# Side-chain replacements in an antibody Fv modeled on a DUF86 protein

The binder covers a largely polar surface of a bacterial DUF86 domain-containing protein, made up of two loops and the helices beside them. All structures here are computed, and every effect on binding is a prediction drawn from them.

Target sequence: MDNEVVLNKLESLRRCLNRIQSKTPESYELLANDYDLQDIIVLNLERAIQTCVDIALHIISTQEINVPDTMSKAFFALTNAGLLNQETAERMAKAVGFRNTAVHAYQELDWQIIYSIITLRLDDFKAFAKQMYDLMEQQQPDKP

Starting Fv: VH: QVQLQQPGTDLVKPGASVKLSCKASGYNLTNVLFHWVKQRPGQGLEWIGNINLRFIEINQNEKFKNKATLTVDKSSSTAYMHLSSLTSEDSAVYYCAIVRGSKDYWGQGTTLTVSS VL: DIVMTQSQKFMSTSVGDRVSVTCKASQNVEKYLAWYQQKPGQSPKALIYSATKRYSGVPDRFTGSGSGTDFTLTISDVQSEDLTEYFCEQYETSRLTFGGGTKLEIK

Modelled complex:
């Protein structure tokens, strides 16, 4: 894997998660009634999900793993290769479902579900990021 | 290059238990998913399950749920499979394997014979 | 579980012939399909991954084709060392399943 590419994507992910966390209101009702917060949170959540997919695809391309045909399968491809734990892959695959909804059908966003994600599930993105960082750090020089 | 080392044979009595081993050596062994496969004489290959060396996550064929227990030792990069309550139907060659898409690694297999 | 079926248990062929071994999956496995060769008393040796890609060191006479549910391993110019057993395997999930095997025999 290219360490500079991975580190840049991890930093981008960190910024997205920090922005979501800093803008998360104290209640669902505050989110539901503030179009500016809604826009900031959805944009950064979508970017966070896409960045995780991009990290997974980068690793797949460099690790002799079959290229998946869907974004959610990218996380399972890492698990099947032993590089990502199964629970994190499952949670990340569910996050892709939100992204697809946000891109294709604006009215199908459930702001109660979004509020649940940003208050309870950001640790899943952090767990993914840590596992990808650890994988990068475990890289060793070639030995005869 | 990764190599998987398994003992060649093991002979046990019915009703006993056995612990089969699979030691990995080579590069890039931190993130390894070990697979276990059974092959009875003249029969095809049957997947038993797998275990992730780092995360200790197990997936297992339901047929073997009460027969096989999978563990790993991180410090030696070794996978273990404990088989309990042995019968003649457990007599087989047991392989360990690492499946990485374009590079798969298989042990030589352990021939287990269950005989009184 | 995904059932892998190799409908021919035995196939007769001659050195120099072209032979095709088939494998059918009970559901779509895309291109997550491998072919293995196994000689008596030996562990399986990988020949093909991603349905069509040869492992390093595998002779060009071994060719994989197919996707989805129907797969074929073709051996051109059969050699005497090729007269052994071949298995397909799906790895679309972490729960591996194997075909029952096809033995190539001398005609």
């Amino acid at each position: 894997m290219d360490n500079e590419v991975v580190l840049n994507k991890l930093e981008s992910l960190r910024r997205c998660l920090n922005r979501i966390q800093s803008k998360t209101p104290e209640s669902y009702e505050l989110l539901a009634n503030d179009y500016d917060l809604q826009d900031i949170i959805v944009l950064n959540l979508e970017r966070a999900i896409q960045t995780c997919v991009d990290i997974a695809l980068h690793i797949i391309s460099t690790q002799e793993i079959n290229v998946p045909d869907t974004m959610s399968k990218a996380f399972f491809a890492l698990t099947n290769a032993g590089l990502l734990n199964q629970e994190t892959a499952e949670r990340m695959a569910k996050a892709v479902g939100f992204r697809n909804t946000a891109v294709h059908a604006y009215q199908e966003l459930d702001w109660q579900i979004i509020y649940s994600i940003i208050t309870l599930r950001l640790d899943d993105f952090k767990a993914f990021a840590k596992q990808m960082y650890d994988l990068m750090e475990q890289q060793q020089p070639d030995k005869p | 290059q990764v190599q998987l080392q398994q003992p060649g044979t093991d002979l046990v009595k019915p009703g006993a238990s056995v612990k089969l081993s699979c030691k990995a050596s080579g590069y890039n062994l931190t993130n390894v998913l070990f697979h276990w496969v059974k092959q009875r004489p003249g029969q095809g290959l049957e997947w038993i399950g797998n275990i992730n060396l780092r995360f200790i996550e197990i997936n297992q064929n339901e047929k073997f749920k009460n027969k096989a227990t999978l563990t790993v030792d991180k410090s030696s990069s070794t996978a273990y499979m404990h088989l309990s309550s042995l019968t003649s139907e457990d007599s087989a060659v047991y392989y360990c394997a690492i499946v990485r898409g374009s590079k798969d690694y298989w042990g030589q297999g352990t021939t287990l014979t269950v005989s009184s | 579980d995904i059932v892998m079926t190799q409908s021919q248990k035995f196939m007769s062929t001659s050195v120099g012939d072209r032979v095709s071994v088939t494998c059918k999956a009970s559901q779509n496995v895309e291109k997550y399909l491998a072919w293995y060769q196994q000689k008596p008393g030996q562990s399986p040796k990988a020949l093909i991954y991603s349905a069509t890609k040869r492992y390093s060191g595998v002779p060009d006479r071994f060719t994989g084709s197919g996707s989805g549910t129907d797969f074929t391993l073709t051996i051109s110019d059969v050699q005497s060392e090729d007269l052994t057993e071949y298995f397909c395997e799906q790895y679309e999930t972490s729960r591996l399943t194997f075909g029952g095997g096809t033995k190539l025999e001398i005609k």

Numbering is sequential along each chain. Binder residues are marked heavy or light, and all others belong to the target. Each variant is built on the running best and compared with it.

## Around Asn80 and Asn66

The first replacement, heavy L33H, changes a CDR-H1 leucine that rests against Asn80. Here's the takeaway: predicted binding deteriorates sharply. The model finds no reliable placement for the variant, perhaps because a rigid, polar imidazole fits poorly in the space that leucine fills.

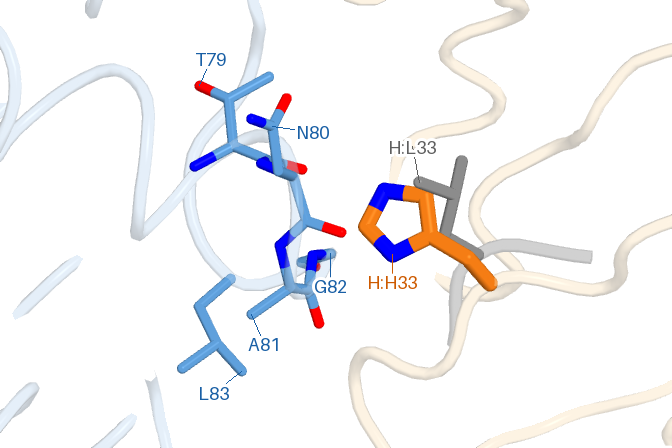
Heavy L33H laid onto the earlier design's pose, with the old side chain gray, the new one orange and target residues Thr79 to Leu83 blue. These views use one predicted model apiece and draw its polar contacts as dashes; a bond that most other predictions lack is treated as absent in the text.

Light Y32F removes the hydroxyl from a CDR-L1 ring lying against Asn66. The mutant should bind more avidly than the running best, and it takes over that role. Phenylalanine keeps the Asn66 contact and also reaches Pro68, whose nonpolar ring plausibly suits a less polar partner. Heavy Arg100 and light Glu30 gain hydrogen bonds to the backbones of Ala81 and Asp69, respectively, while heavy Ser102 shifts its bond with Glu64 to that residue's backbone.

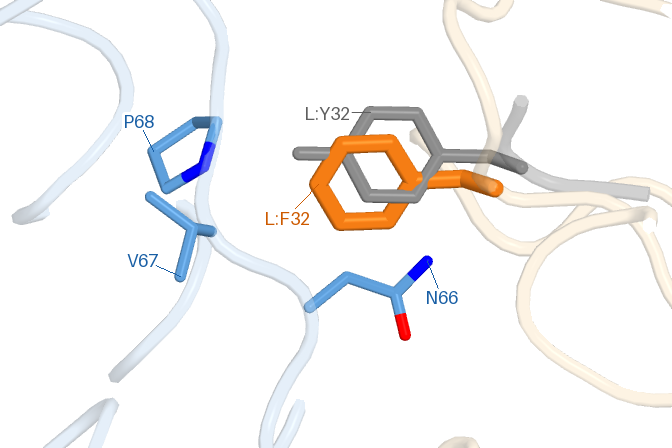
Light Y32F beside target Asn66, Val67 and Pro68.

Heavy N52S and light Y91H alter an asparagine hydrogen-bonded to the Gly82 backbone and a tyrosine that contacts and hydrogen-bonds to Asn66. Following these replacements, the binder is expected to bind about as tightly as the running best, which stays in place. Both hydrogen bonds disappear, as does that of heavy Arg100. New contacts may compensate: heavy Phe55 meets Leu83, and heavy Ser102 pairs backbone to backbone with Glu64.

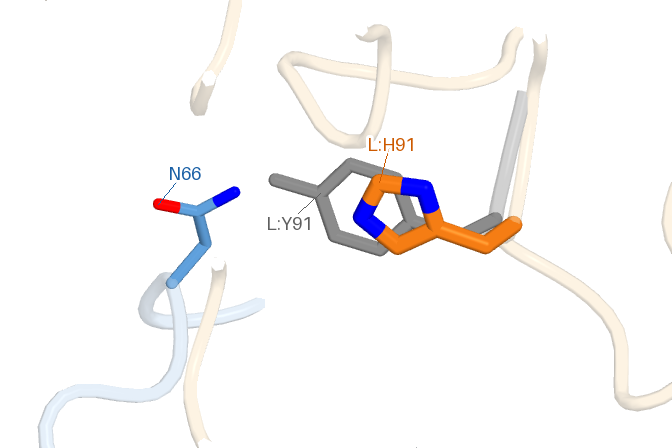
Light Y91H near target Asn66.

## The face from Asn80 to Gln86

Heavy F55Y adds a hydroxyl to the CDR-H2 ring lying on Leu84, Asn85 and Gln131, while light F32L replaces the ring on Asn66 and Pro68. The computed takeaway is that binding deteriorates greatly. No dependable complex emerges. The hydroxyl may crowd its site, or leucine may cover the loop poorly, but the pair cannot separate these possibilities.

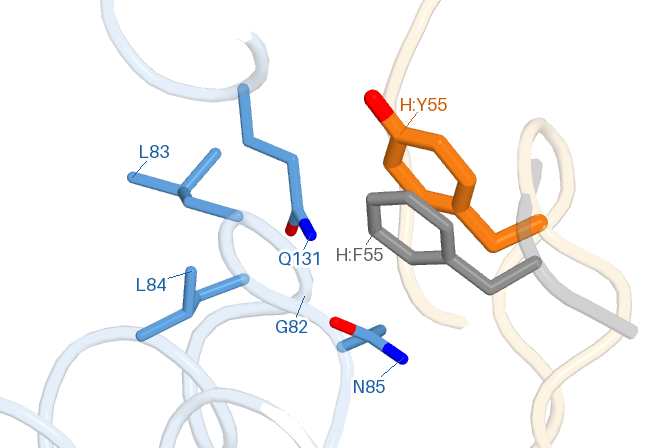
Heavy F55Y laid onto the earlier design's pose, near target Gly82 to Asn85 and Gln131.

Heavy L33P and heavy N59S change the leucine against Asn80 and an asparagine hydrogen-bonded to Gln86. This mutant should bind far less avidly than the running best. Its position on the target is uncertain. Proline could distort CDR-H1, and serine may be too short to reach Gln86.

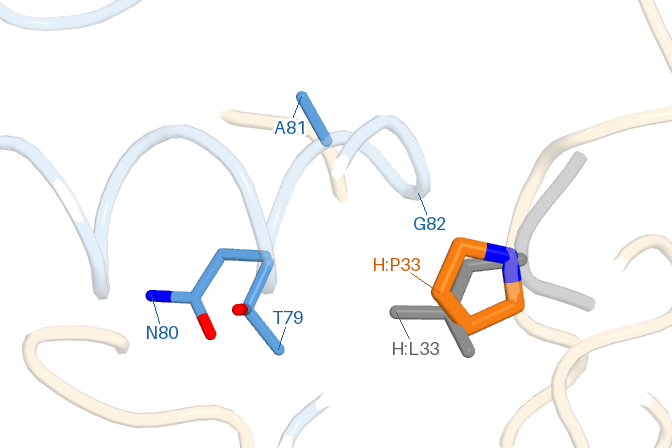
Heavy L33P near target Thr79 to Gly82.

Heavy F55V alone changes the ring spanning Leu84, Asn85 and Gln131. Following it, the binder is predicted to bind much less tightly. The model cannot settle on a binding mode, which suggests that a short, branched side chain cannot supply the broad surface of phenylalanine.

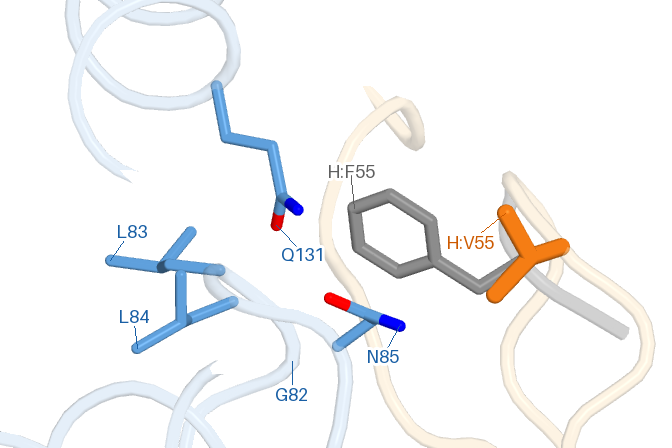
Heavy F55V laid onto the earlier design's pose, near target Gly82 to Asn85 and Gln131.

## CDR-L3 and CDR-H1

Light S94A removes the hydroxyl from a serine that touches Asn80 and hydrogen-bonds to it through the backbone. The takeaway is that modeled binding holds steady, and the serine is kept. Alanine loses the packing but preserves the backbone bond, so the hydroxyl appears dispensable.

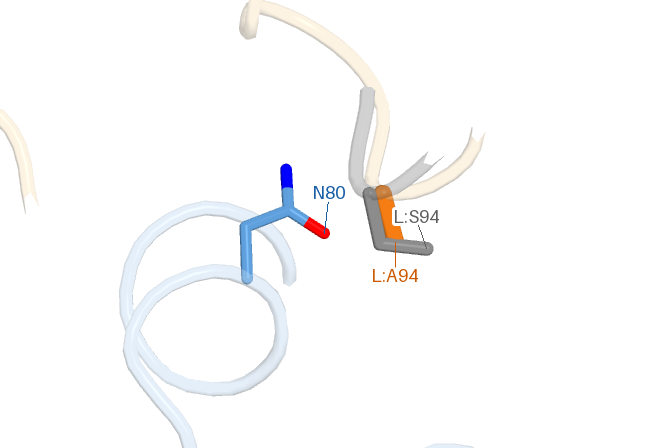
Light S94A beside target Asn80.

The next variant combines light S94A with light T93D, at a threonine that only grazes Asn80. It should bind less avidly than the running best. Aspartate remains just as peripheral, and alanine keeps its backbone bond. Since light S94A alone is neutral, the aspartate is the likely cause, though the contacts do not show why.

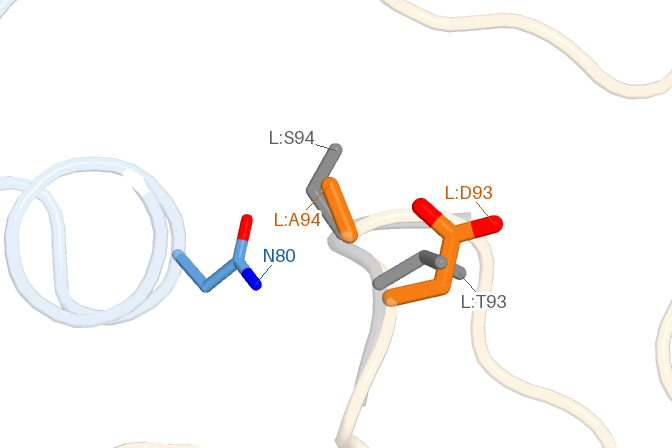
Light S94A and T93D beside target Asn80.

Heavy N31P replaces an asparagine that touches Leu83 and hydrogen-bonds to Gln138. With it comes light E92I, at a glutamate with a salt bridge to Lys73 and a backbone bond to Asn80. Following both, the binder is expected to bind less tightly. Proline meets Gly82, Leu83 and Leu135 but loses the Gln138 bond, and isoleucine keeps only the backbone bond. Heavy Thr30 and heavy Leu33 also lose their contacts, hinting that proline reshapes CDR-H1, although neither replacement is isolated.

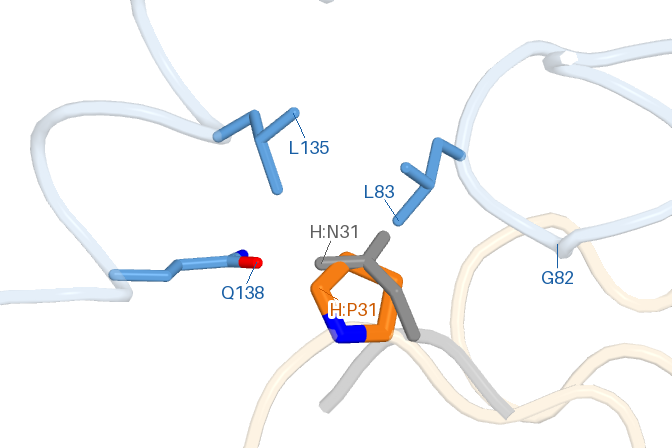
Heavy N31P near target Gly82, Leu83, Leu135 and Gln138.

## CDR-H3

Heavy D104F changes an aspartate with no lasting target contact. Here's the takeaway: predicted binding improves, and this variant becomes the running best. Phenylalanine makes no lasting contact either, so it may act by repositioning the loops. Heavy Val99 now rests on Ala81, heavy Ser102 bonds to the Asn66 backbone, and light Glu30 meets Pro68. The hydrogen bonds from heavy Arg100 and light Ser94 are lost.

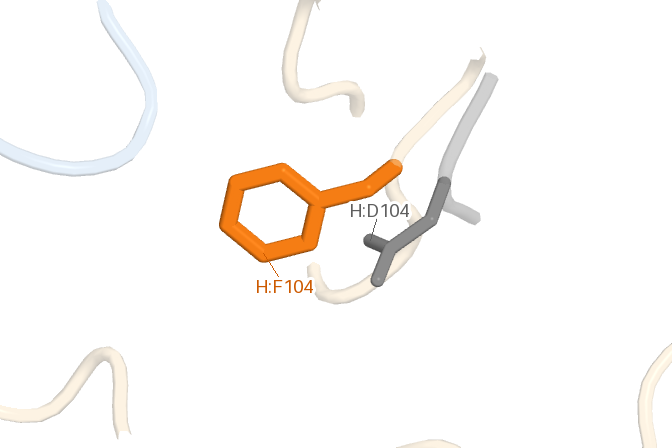
Heavy D104F, with no target residue close enough to be drawn.

Heavy V99T swaps a methyl for a hydroxyl on the valine against Ala81. The mutant should bind less avidly than the running best. Threonine only brushes Asn80 and Ala81. Because the two side chains are similar in shape, the loss probably reflects a preference for a nonpolar group opposite the alanine.

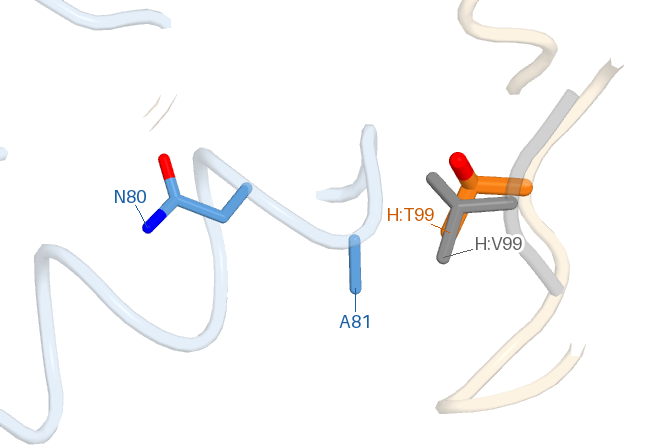
Heavy V99T beside target Asn80 and Ala81.

Heavy G101D adds a side chain where glycine skims Gln63, Glu64, Ile65 and Ala81. Following it, the binder is predicted to bind far less tightly. No trustworthy docking results. Aspartate may be too large, be repelled by Glu64, or disfavor a turn that glycine allows.

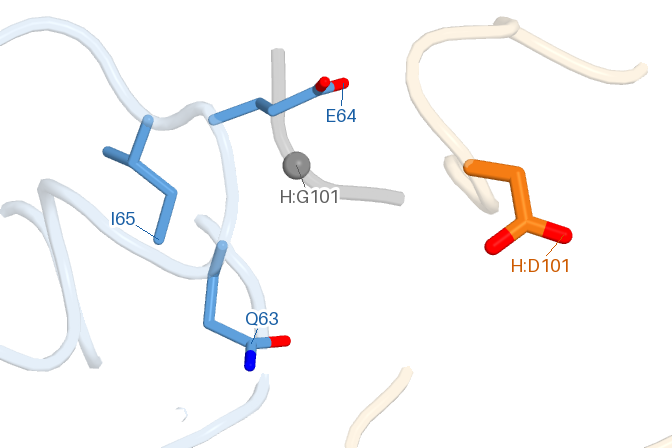
Heavy G101D laid onto the earlier design's pose, near target Gln63, Glu64 and Ile65.

## The flanks near Lys73 and Glu87

Light Y91H and light E92I now appear together. In the running best, the tyrosine only grazes Asn66 and Asn80, while the glutamate retains its Lys73 salt bridge and backbone bond to Asn80. The modeled takeaway is that binding improves, and both replacements are carried forward. Histidine stays peripheral, isoleucine gives up the salt bridge but keeps the backbone bond, and light Thr93 gains its own backbone bond to Asn80. CDR-L3 may sit better as a result, with light Glu30 still available to pair with Lys73. Neither replacement can be credited alone.

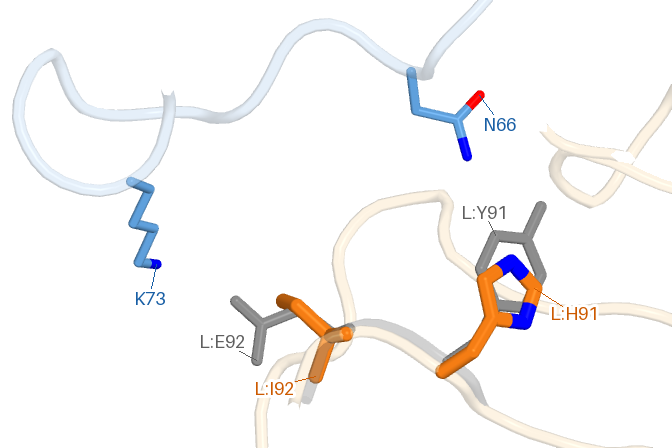
Light E92I and Y91H near target Asn66 and Lys73.

Heavy E57K reverses the charge of a glutamate that lies against Asn85 and Gln86 and hydrogen-bonds to Asn85 and the backbones of Gln86 and Glu87. It is paired with light F32E, at the ring on Asn66 and Pro68. This mutant should bind far less avidly than the running best. Lysine forms a salt bridge with Glu87 but loses those hydrogen bonds. Light Glu32 bonds to Asn66 but leaves Pro68, and light Lys31 loses a backbone bond to Asn66. The new polar pairings apparently fail to make up for these losses.

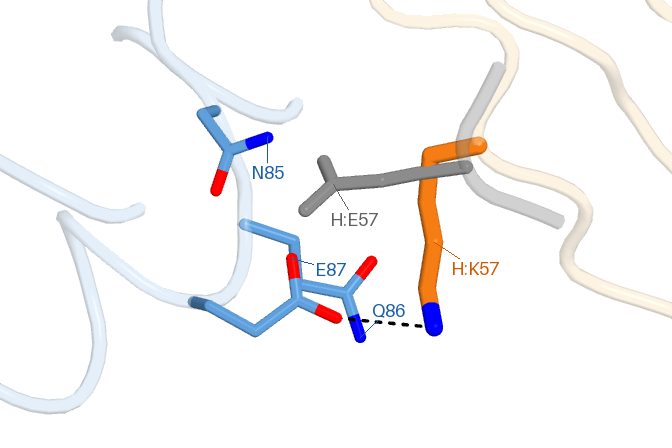
Heavy E57K beside target Asn85, Gln86 and Glu87.

Heavy E57R reverses the same glutamate's charge with no accompanying change. Following it, the binder is expected to bind less tightly. Arginine touches Gln86 and forms a salt bridge with Glu87, yet the hydrogen bonds again vanish. Gln86 and Glu87 begin a helix, where exposed backbone NH groups typically welcome a carboxylate. Glutamate probably caps this helix end, which neither basic residue can do.

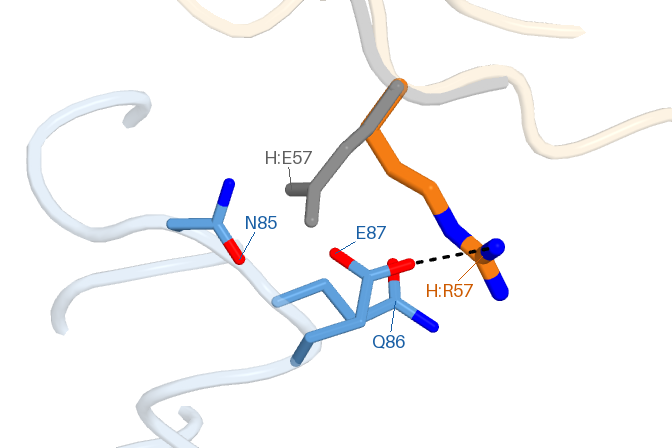
Heavy E57R beside target Asn85, Gln86 and Glu87.

## The interface as a whole

The best design carries heavy D104F and light Y32F, Y91H and E92I. Its interface is modeled with confidence, and its predicted binding is far better than that of the starting Fv.

Final Fv: VH: QVQLQQPGTDLVKPGASVKLSCKASGYNLTNVLFHWVKQRPGQGLEWIGNINLRFIEINQNEKFKNKATLTVDKSSSTAYMHLSSLTSEDSAVYYCAIVRGSKFYWGQGTTLTVSS VL: DIVMTQSQKFMSTSVGDRVSVTCKASQNVEKFLAWYQQKPGQSPKALIYSATKRYSGVPDRFTGSGSGTDFTLTISDVQSEDLTEYFCEQHITSRLTFGGGTKLEIK

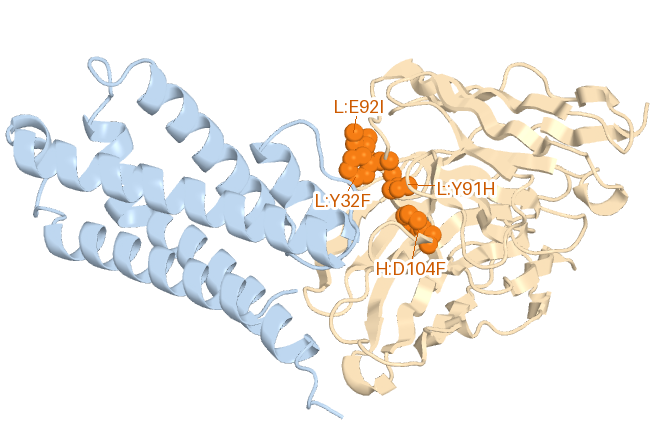
The final complex, with the target pale blue, the binder pale orange and side chains that differ from the start as orange spheres.

The predictions favor nonpolar side chains at several points on this polar surface: heavy Leu33 against Asn80, heavy Phe55 across Leu84, Asn85 and Gln131, heavy Val99 against Ala81, and light Phe32 over Asn66 and Pro68. They also favor glutamate at heavy 57 for the helix end, glycine at heavy 101, and phenylalanine over aspartate at heavy 104. CDR-L3 holds Asn80 through its backbone and does well with light His91 and Ile92 together. The salt bridges from heavy Arg54 to Asp134 and from light Glu30 to Lys73 persist, though neither is tested.

The predictions argue against histidine at heavy 33, valine at heavy 55, a hydroxyl at heavy 99, and aspartate at heavy 101 or, probably, light 93. Prolines in CDR-H1 are suspect but are tried only in pairs. A basic residue at heavy 57 is also disfavored, since a salt bridge to Glu87 appears to be worth less than the hydrogen bonds it displaces.